Scientist: Let's start with the target, a winged helix-turn-helix transcriptional regulator from Streptomyces, possibly just one domain of it: MSSKGSAPAAGHAPGSGSAVPSGRDDITQAMARVRAVLDLSESGRLEGARKELFEYVAGQLARFERSSDNPIVAVVDHIGNYWRNWLLVIVRTGPYRPSTIQRLLAALDPSHPISQRMLTLSLRLLERDGIIAREVFDDGRRHVEYSLTPLGRELSDGFMALLDCIDRSAGEVAESRAKFDAAQASLSGGRTSANVP
And this is the starting binder, a minibinder of 82 residues: GSREAERRVDRLSERFDDDTFLVLIPLAMAVYDQTDPDSPEAAELLRAQAPEVARVSGVDPDEPLELLEALVAYFQSERDSS

Computed backbone of the complex, before any changes:
Amino acid sequence: MSSKGSAPAAGHAPGSGSAVPSGRDDITQAMARVRAVLDLSESGRLEGARKELFEYVAGQLARFERSSDNPIVAVVDHIGNYWRNWLLVIVRTGPYRPSTIQRLLAALDPSHPISQRMLTLSLRLLERDGIIAREVFDDGRRHVEYSLTPLGRELSDGFMALLDCIDRSAGEVAESRAKFDAAQASLSGGRTSANVP
Amino acid sequence: GSREAERRVDRLSERFDDDTFLVLIPLAMAVYDQTDPDSPEAAELLRAQAPEVARVSGVDPDEPLELLEALVAYFQSERDSS
């Protein structure tokens, strides 16, 4: 069984002597608590699409101790990494050798080129999750090529759609951020964010 | 992310050839997935992996250990940065 002890300060299930319900029992209890909250707040009933959404969320949270097996966490880690998210786009036009990928990334962002070693690490992380495929050619001089898998293409399509959404929303996001920061500086009462490192 | 963790992996990995670096990645990933990275168990597992890598690579056993630790720290820094 794969167990994940990756998060600092996060424990496994509370103490080995403490029986915490897992799996289906946790979801049932969570849904009962959600129903009670909605009923008490007069927020409507827990039915239809709302019920399905909360069941989904409860299922994900019940499996928190196995975050390495959580597909949402895995994808979020990749799209949150500066190099790996662009690899999802660039490798669509593959297959490519790693040196070609390195040069493509450097051409797109010459101010911060990826090292060969960090590219290798990034590609192996994507390969581990089945997003890209690594093909080894043994033709007298070993070389490798990377290409996007069908799963990787689906994820890349979703990421590009997210980028389109962000592009359309960028002005509103920037405006909201500026308003928030100005309000926070006023609340700091003479200790502005400019005085905090 | 942590730029310092990236730089450390870059620096330490230069001591090894490409094939060795490729082997070290899944070893570090296995330790990171199976244990708490800050635990004595993680340190013990990394130490257990380093001698074979050092033997095959012709380097001091401390060199692969240091890189394995840097890789685990890099994985952790991605999770802690948010």
């Amino acid at each position: 069984m794969s167990s994940k002890g990756s998060a600092p300060a996060a424990g496994h299930a509370p103490g080995s002597g403490s029986a915490v319900p897992s799996g289906r029992d946790d979801i049932t209890q969570a849904m009962a608590r959600v129903r009670a909250v909605l009923d008490l707040s007069e927020s409507g009933r827990l039915e239809g699409a709302r019920k399905e959404l909360f069941e989904y969320v409860a299922g994900q949270l019940a499996r928190f101790e196995r975050s390495s097996d959580n597909p949402i966490v895995a994808v979020v880690d990749h799209i949150g990494n500066y190099w790996r998210n662009w690899l999802l786009v660039i490798v669509r036009t593959g297959p490519y050798r790693p040196s070609t990928i390195q040069r493509l990334l450097a051409a797109l962002d010459p101010s911060h080129p990826i090292s060969q070693r960090m590219l290798t690490l990034s590609l192996r992380l994507l390969e581990r999750d089945g997003i890209i495929a690594r093909e080894v050619f043994d033709d007298g001089r070993r070389h490798v090529e990377y290409s996007l898998t069908p799963l990787g293409r689906e994820l890349s399509d979703g990421f590009m759609a997210l980028l389109d959404c962000i592009d359309r929303s960028a002005g509103e996001v920037a405006e909201s951020r500026a308003k928030f920061d100005a309000a926070q500086a006023s609340l700091s009462g003479g200790r502005t964010s400019a005085n905090v490192p | 992310g942590s730029r310092e963790a990236e730089r450390r992996v870059d620096r330490l990995s230069e001591r090894f050839d490409d094939d060795t670096f490729l082997v070290l990645i899944p070893l570090a990933m296995a330790v990171y997935d199976q244990t708490d990275p800050d635990s004595p168990e993680a340190a013990e597992l990394l130490r257990a992996q380093a001698p074979e890598v050092a033997r095959v690579s012709g380097v001091d056993p401390d060199e692969p250990l240091e890189l394995l630790e840097a890789l685990v720290a890099y994985f952790q820094s991605e999770r802690d940065s948010s």

Colleague: Keep in mind that every structure and every binding call here comes from computation; nobody has measured any of it. Whether any of these designs really binds is unknown.

Scientist: Where does the starting binder sit in the model?

Colleague: Mostly against two target helices. Binder helix 1 places Glu6 and Val9 on target Met118, with Asp10 and Ser13 at Ser115 and Arg117. Helix 2 lays Phe21, Leu22, Ile25 and Met29 along Thr120, Leu121, Arg124, Leu125 and Arg128, flanked by Asp18 at Arg117 and Asp33 at Arg128. Helix 4 adds Leu71, Tyr74 and Phe75 around Leu121, then Glu78 at Asn81 and Arg84, and Arg79 at Asp77.

Scientist: First step, on helix 4: does E78D leave binding intact?

Colleague: Yes, the prediction is essentially untouched, and the best design so far stays as it was. Glu78 hydrogen-bonds target Asn81 and forms a salt bridge with Arg84; Asp78 keeps both. It also brings negative charge near target Asp77, which may offset any gain.

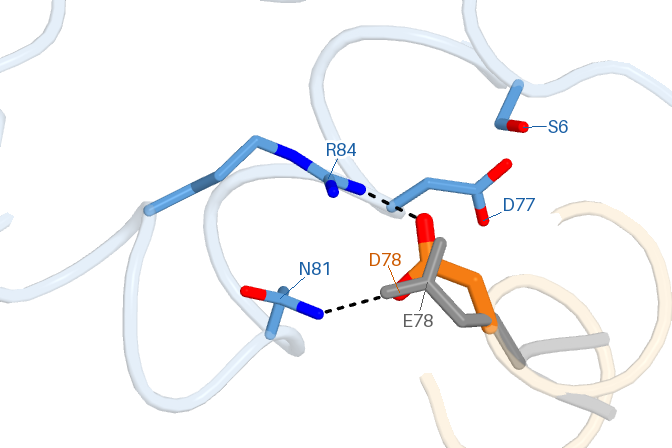
Close-up of E78D, with the old side chain in gray, the new one in orange and target residues Ser6, Asp77, Asn81 and Arg84 in blue. Throughout, dashed lines are the polar contacts of just the one model drawn; the text follows the consensus of the predictions, so the two can differ.

Scientist: Predict the outcome of D80Y, near the end of helix 4, on complex formation with the target.

Colleague: It is predicted to leave complex formation unaffected, so the starting design remains the best. Asp80 has no steady contact. Tyr80 lies against target Phe64 and Val76, and its backbone hydrogen-bonds Asp77. The contacts don't explain why this brings no gain.

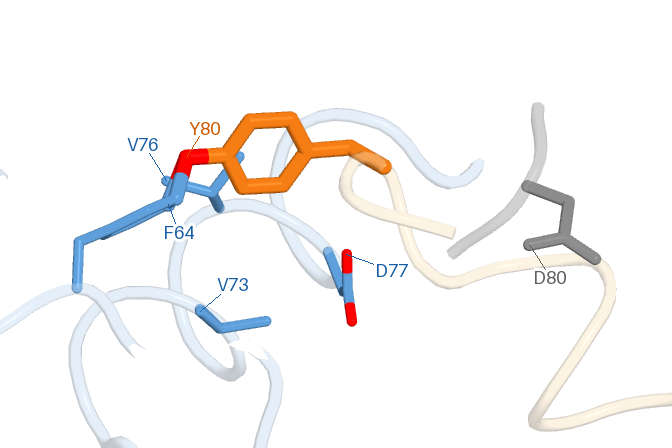
Close-up of D80Y, the old binder laid onto the new pose, with target residues Phe64, Val73, Val76 and Asp77.

Scientist: Would you expect I25M + R79E, on helices 2 and 4, to help this binder engage the target?

Colleague: No, the pair should hinder engagement, and it is dropped. Ile25 packs against target Thr120, Leu121 and Arg124, while Arg79 pairs with Asp77. The model no longer places the binder reliably, so the new contacts can't be read. Glu79 would put negative charge where Asp77 already carries it, a plausible cause, but the two replacements aren't separated.

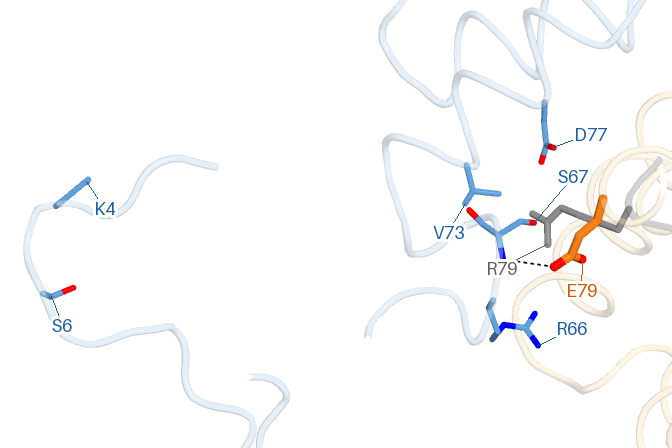
Close-up of R79E, with target residues Lys4, Ser6, Arg66, Ser67, Val73 and Asp77.

Scientist: How does S13W + D33E change affinity for the target?

Colleague: It probably lowers it, so the best design so far is unchanged. Ser13 sits on target Arg117 and hydrogen-bonds it through its backbone; Asp33 forms a salt bridge with Arg128. Neither new side chain has a dependable position. Trp13 is far bulkier than serine and may not fit, whereas Glu33 keeps the charge, but the pair was only tried together.

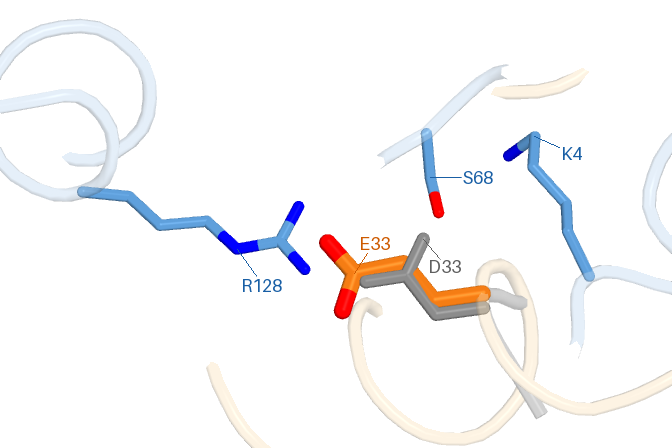
Close-up of D33E, the variant laid onto the earlier design's pose, with target residues Lys4, Ser68 and Arg128.

Scientist: Does D18E + E69R leave binding intact?

Colleague: Yes, it is predicted to be essentially untouched, and nothing is carried forward. Asp18, at the start of helix 2, has a salt bridge with target Arg117; Glu18 hydrogen-bonds Gln116 instead. Position 69 makes no steady contact either way. One polar contact seems to stand in for another.

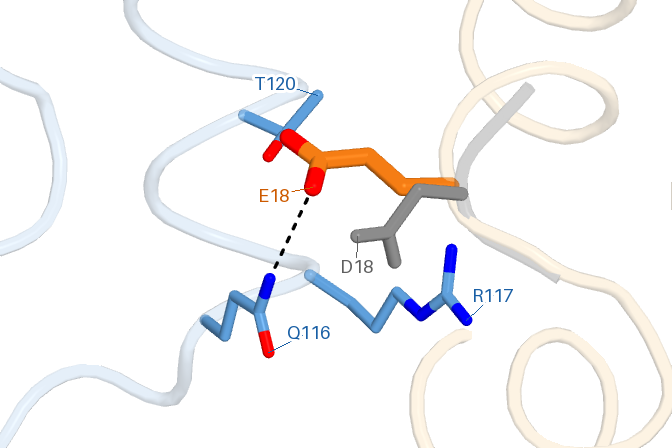
Close-up of D18E, with target residues Gln116, Arg117 and Thr120.

Scientist: Predict the outcome of L22G + V23E, both on helix 2, on complex formation.

Colleague: Complex formation is predicted to be favoured, and both replacements are carried forward. Leu22 packs on target Thr120 and Arg124; Gly22 keeps only a backbone hydrogen bond to Arg124. Glu23 comes just within reach of Arg124, where Val23 had no steady contact, and Asp18 now also meets Gln116 and Thr120. An acid near Arg124 suits its charge, though the gain can't be divided between the two.

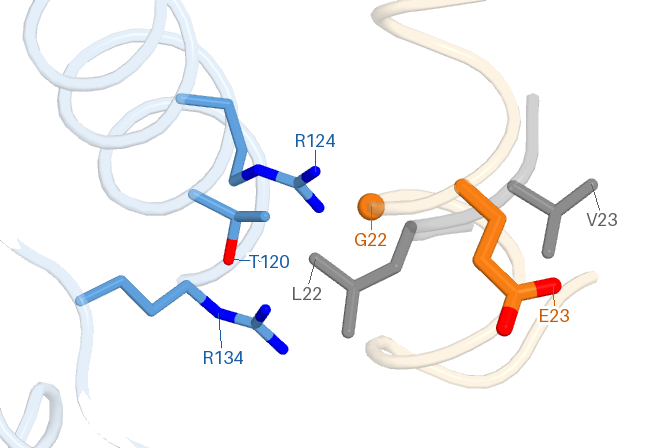
Close-up of L22G + V23E, with target residues Thr120, Arg124 and Arg134.

Scientist: Would you expect D10E + E14H + S82Q to help the binder engage the target?

Colleague: Yes, it should help, and all three join the best design so far. Glu10 keeps the hydrogen bond Asp10 made to target Ser115. His14 packs on Arg117, and Gln82 packs on Asp77; neither position had a steady contact before. Extra contact at the rim may be the reason, but no single replacement can claim it.

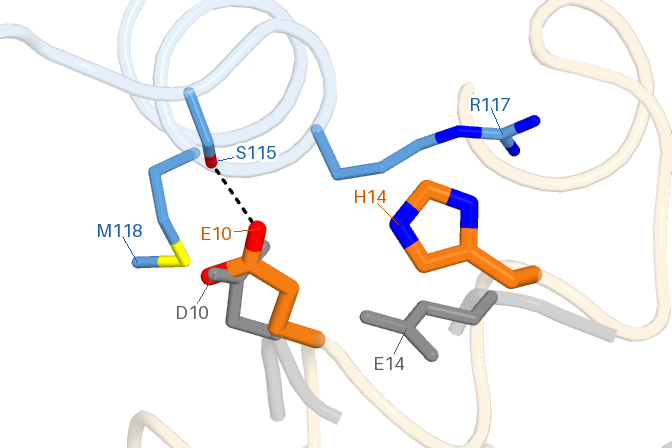
Close-up of D10E + E14H, with target residues Ser115, Arg117 and Met118.

Scientist: How does I25V, in the middle of helix 2, change affinity?

Colleague: It probably raises it, and Val25 is carried forward. Ile25 touches target Thr120, Leu121, Arg124 and Leu125; Val25 gives up Thr120 and keeps the rest. Elsewhere, binder Asp19 gains a salt bridge with Arg142. The smaller side chain may settle better, but the contacts don't settle why.

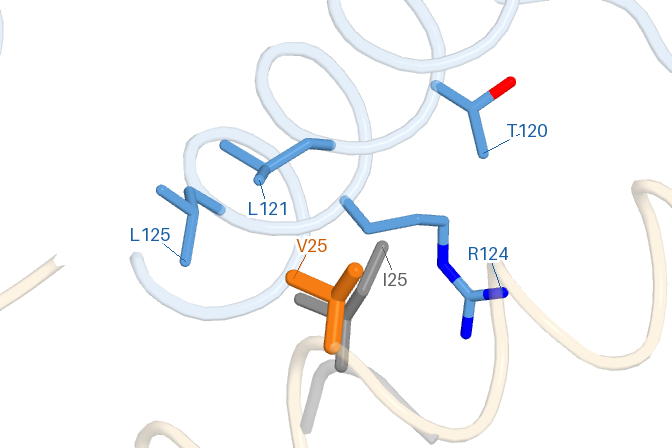
Close-up of I25V, with target residues Thr120, Leu121, Arg124 and Leu125.

Scientist: Does F21L + F75S + Q82M leave binding intact?

Colleague: No, it is predicted to impair binding severely, and it is discarded. Phe21 covers target Arg117, Thr120 and Leu121, Phe75 packs on Leu125, and Gln82 rests on Gly80. The variant has no trustworthy placement. Losing two aromatic rings, one of them to a small polar serine, probably strips away greasy contact, though the shares are unknown.

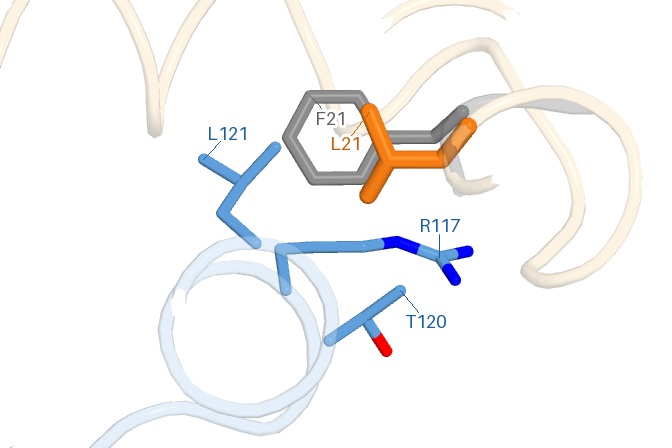
Close-up of F21L, with target residues Arg117, Thr120 and Leu121.

Scientist: Predict the outcome of D18E + M29K, both on helix 2.

Colleague: Complex formation is predicted to be unaffected, so the best design so far stands. Glu18 loses Asp18's contacts with target Arg117 but keeps Gln116 and Thr120. Lys29 still packs on Leu125 and Arg128, as Met29 does, despite placing positive charge near Arg128. Its long carbon chain may make up for that.

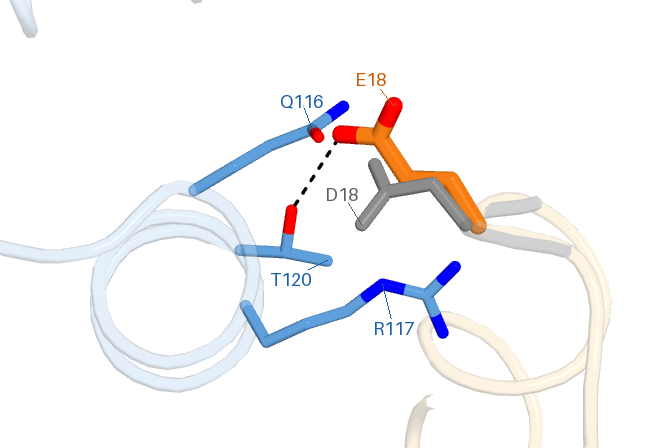
Close-up of D18E, with target residues Gln116, Arg117 and Thr120.

Scientist: Would you expect D19N + E23D + P26S to help engagement?

Colleague: No, it should hinder it, and the set is dropped. Asp19 pairs with target Arg142; Asn19, which is uncharged, hydrogen-bonds Arg134 instead. Asp23 keeps Glu23's salt bridge with Arg124, and position 26 makes only marginal contact before and after. His14 also comes away from Arg117, and Val25 from Arg124. The lost charge at 19 may contribute, but the three aren't separated.

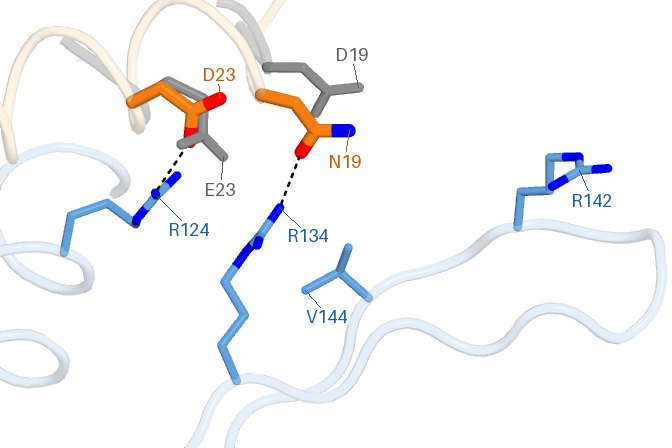
Close-up of D19N + E23D, with target residues Arg124, Arg134, Arg142 and Val144.

Scientist: How does L71K, on helix 4, change affinity?

Colleague: It probably lowers it by a wide margin, so Leu71 stays. Leu71 makes only light contact with target Leu121, yet with Lys71 the model finds no reliable pose. This replacement was made alone, so the effect is its own. A charged side chain is likely a poor match for the greasy patch around Leu121.

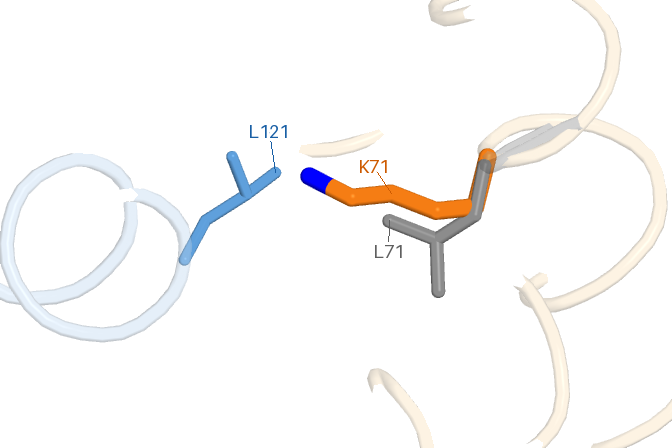
Close-up of L71K, the variant laid onto the earlier design's pose, with target residue Leu121.

Scientist: Does D19E + M29R + Y74F leave binding intact?

Colleague: Yes, it is predicted to be essentially untouched, and the best design so far is kept. Glu19 preserves the salt bridge with target Arg142. Arg29 still packs on Leu125 and pairs with Asp77, though it sits near the like-charged Arg128. Phe74 rests on Met118 and Leu121 just as Tyr74 does, which suggests the ring matters more there than the hydroxyl.

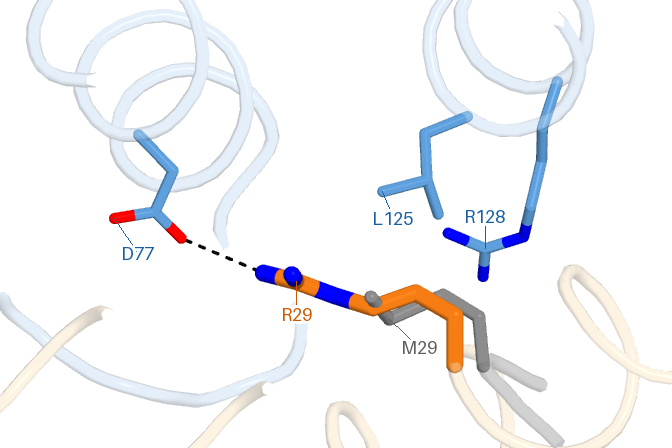
Close-up of M29R, with target residues Asp77, Leu125 and Arg128.

Scientist: Predict the outcome of D18E + D19W on complex formation.

Colleague: Complex formation is predicted to be strongly disfavoured, and neither is kept. Asp18 meets target Gln116, Arg117 and Thr120, and Asp19 pairs with Arg142. The variant's pose can't be trusted. Glu18 was tolerated in two other combinations, so suspicion falls on Trp19, which is bulky and can't replace the salt bridge, but it was never tried alone.

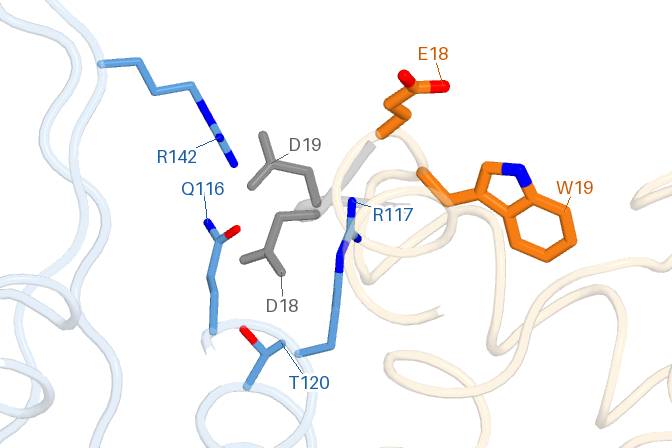
Close-up of D18E + D19W, the variant laid onto the earlier design's pose, with target residues Gln116, Arg117, Thr120 and Arg142.

Scientist: Would you expect E6M + V25Y to help the binder engage the target?

Colleague: No, it should hinder engagement badly, and the best design so far is unchanged. Glu6 packs on target Met118; Val25 packs on Leu121, Arg124 and Leu125. No dependable pose remains. Tyr25 is much larger than valine and may not fit, though E6M could share the blame.

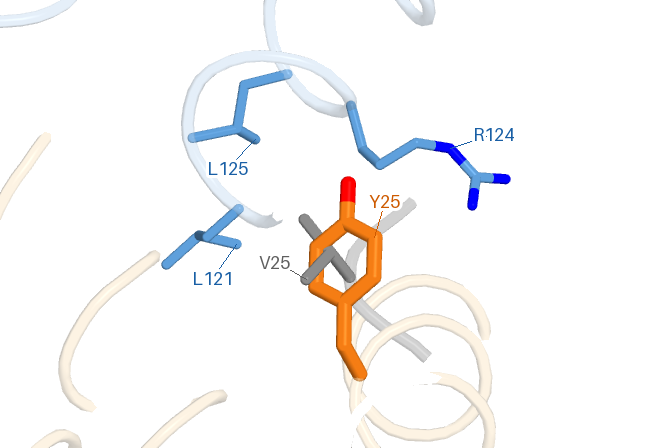
Close-up of V25Y, with target residues Leu121, Arg124 and Leu125.

Scientist: So which design comes out on top?

Colleague: The one reached with I25V, which also carries D10E, E14H, L22G, V23E and S82Q. It is predicted to be far better than the starting design, with a confidently modelled interface: GSREAERRVERLSHRFDDDTFGELVPLAMAVYDQTDPDSPEAAELLRAQAPEVARVSGVDPDEPLELLEALVAYFQSERDSQ

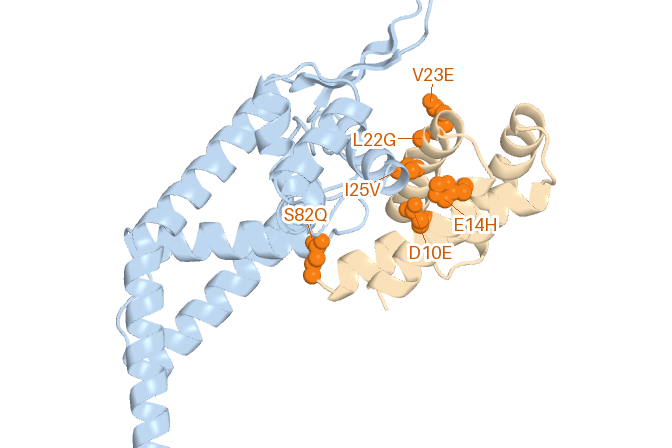
The whole final complex, with the target in pale blue, the binder in pale orange and the side chains that differ from the start as orange spheres.

Scientist: What does this target want from a binder?

Colleague: The predictions favor a greasy core ringed by matched charge. The core faces target Met118, Thr120, Leu121 and Leu125. Keep Phe21 and Phe75 there, an aromatic ring at 74, and a compact, branched side chain at 25, where valine beats isoleucine. Methionine and tyrosine at 25 appeared only in losing combinations, so the case against them is weaker. Leave Leu71 greasy; lysine there is the clearest single mistake to avoid. Position 29 is more forgiving, accepting methionine, lysine or arginine.

Around that core, the target's arginines call for acids: Asp or Glu at 19 for Arg142, Glu23 for Arg124, Asp33 for Arg128, and Glu or Asp at 78 for Arg84. Position 18 takes either acid. Arg79 suits target Asp77, and reversing that charge looks unwise, though it was tested only alongside I25M. Be wary too of tryptophan at 13 or 19, since both came up only in pairs that were predicted to do worse.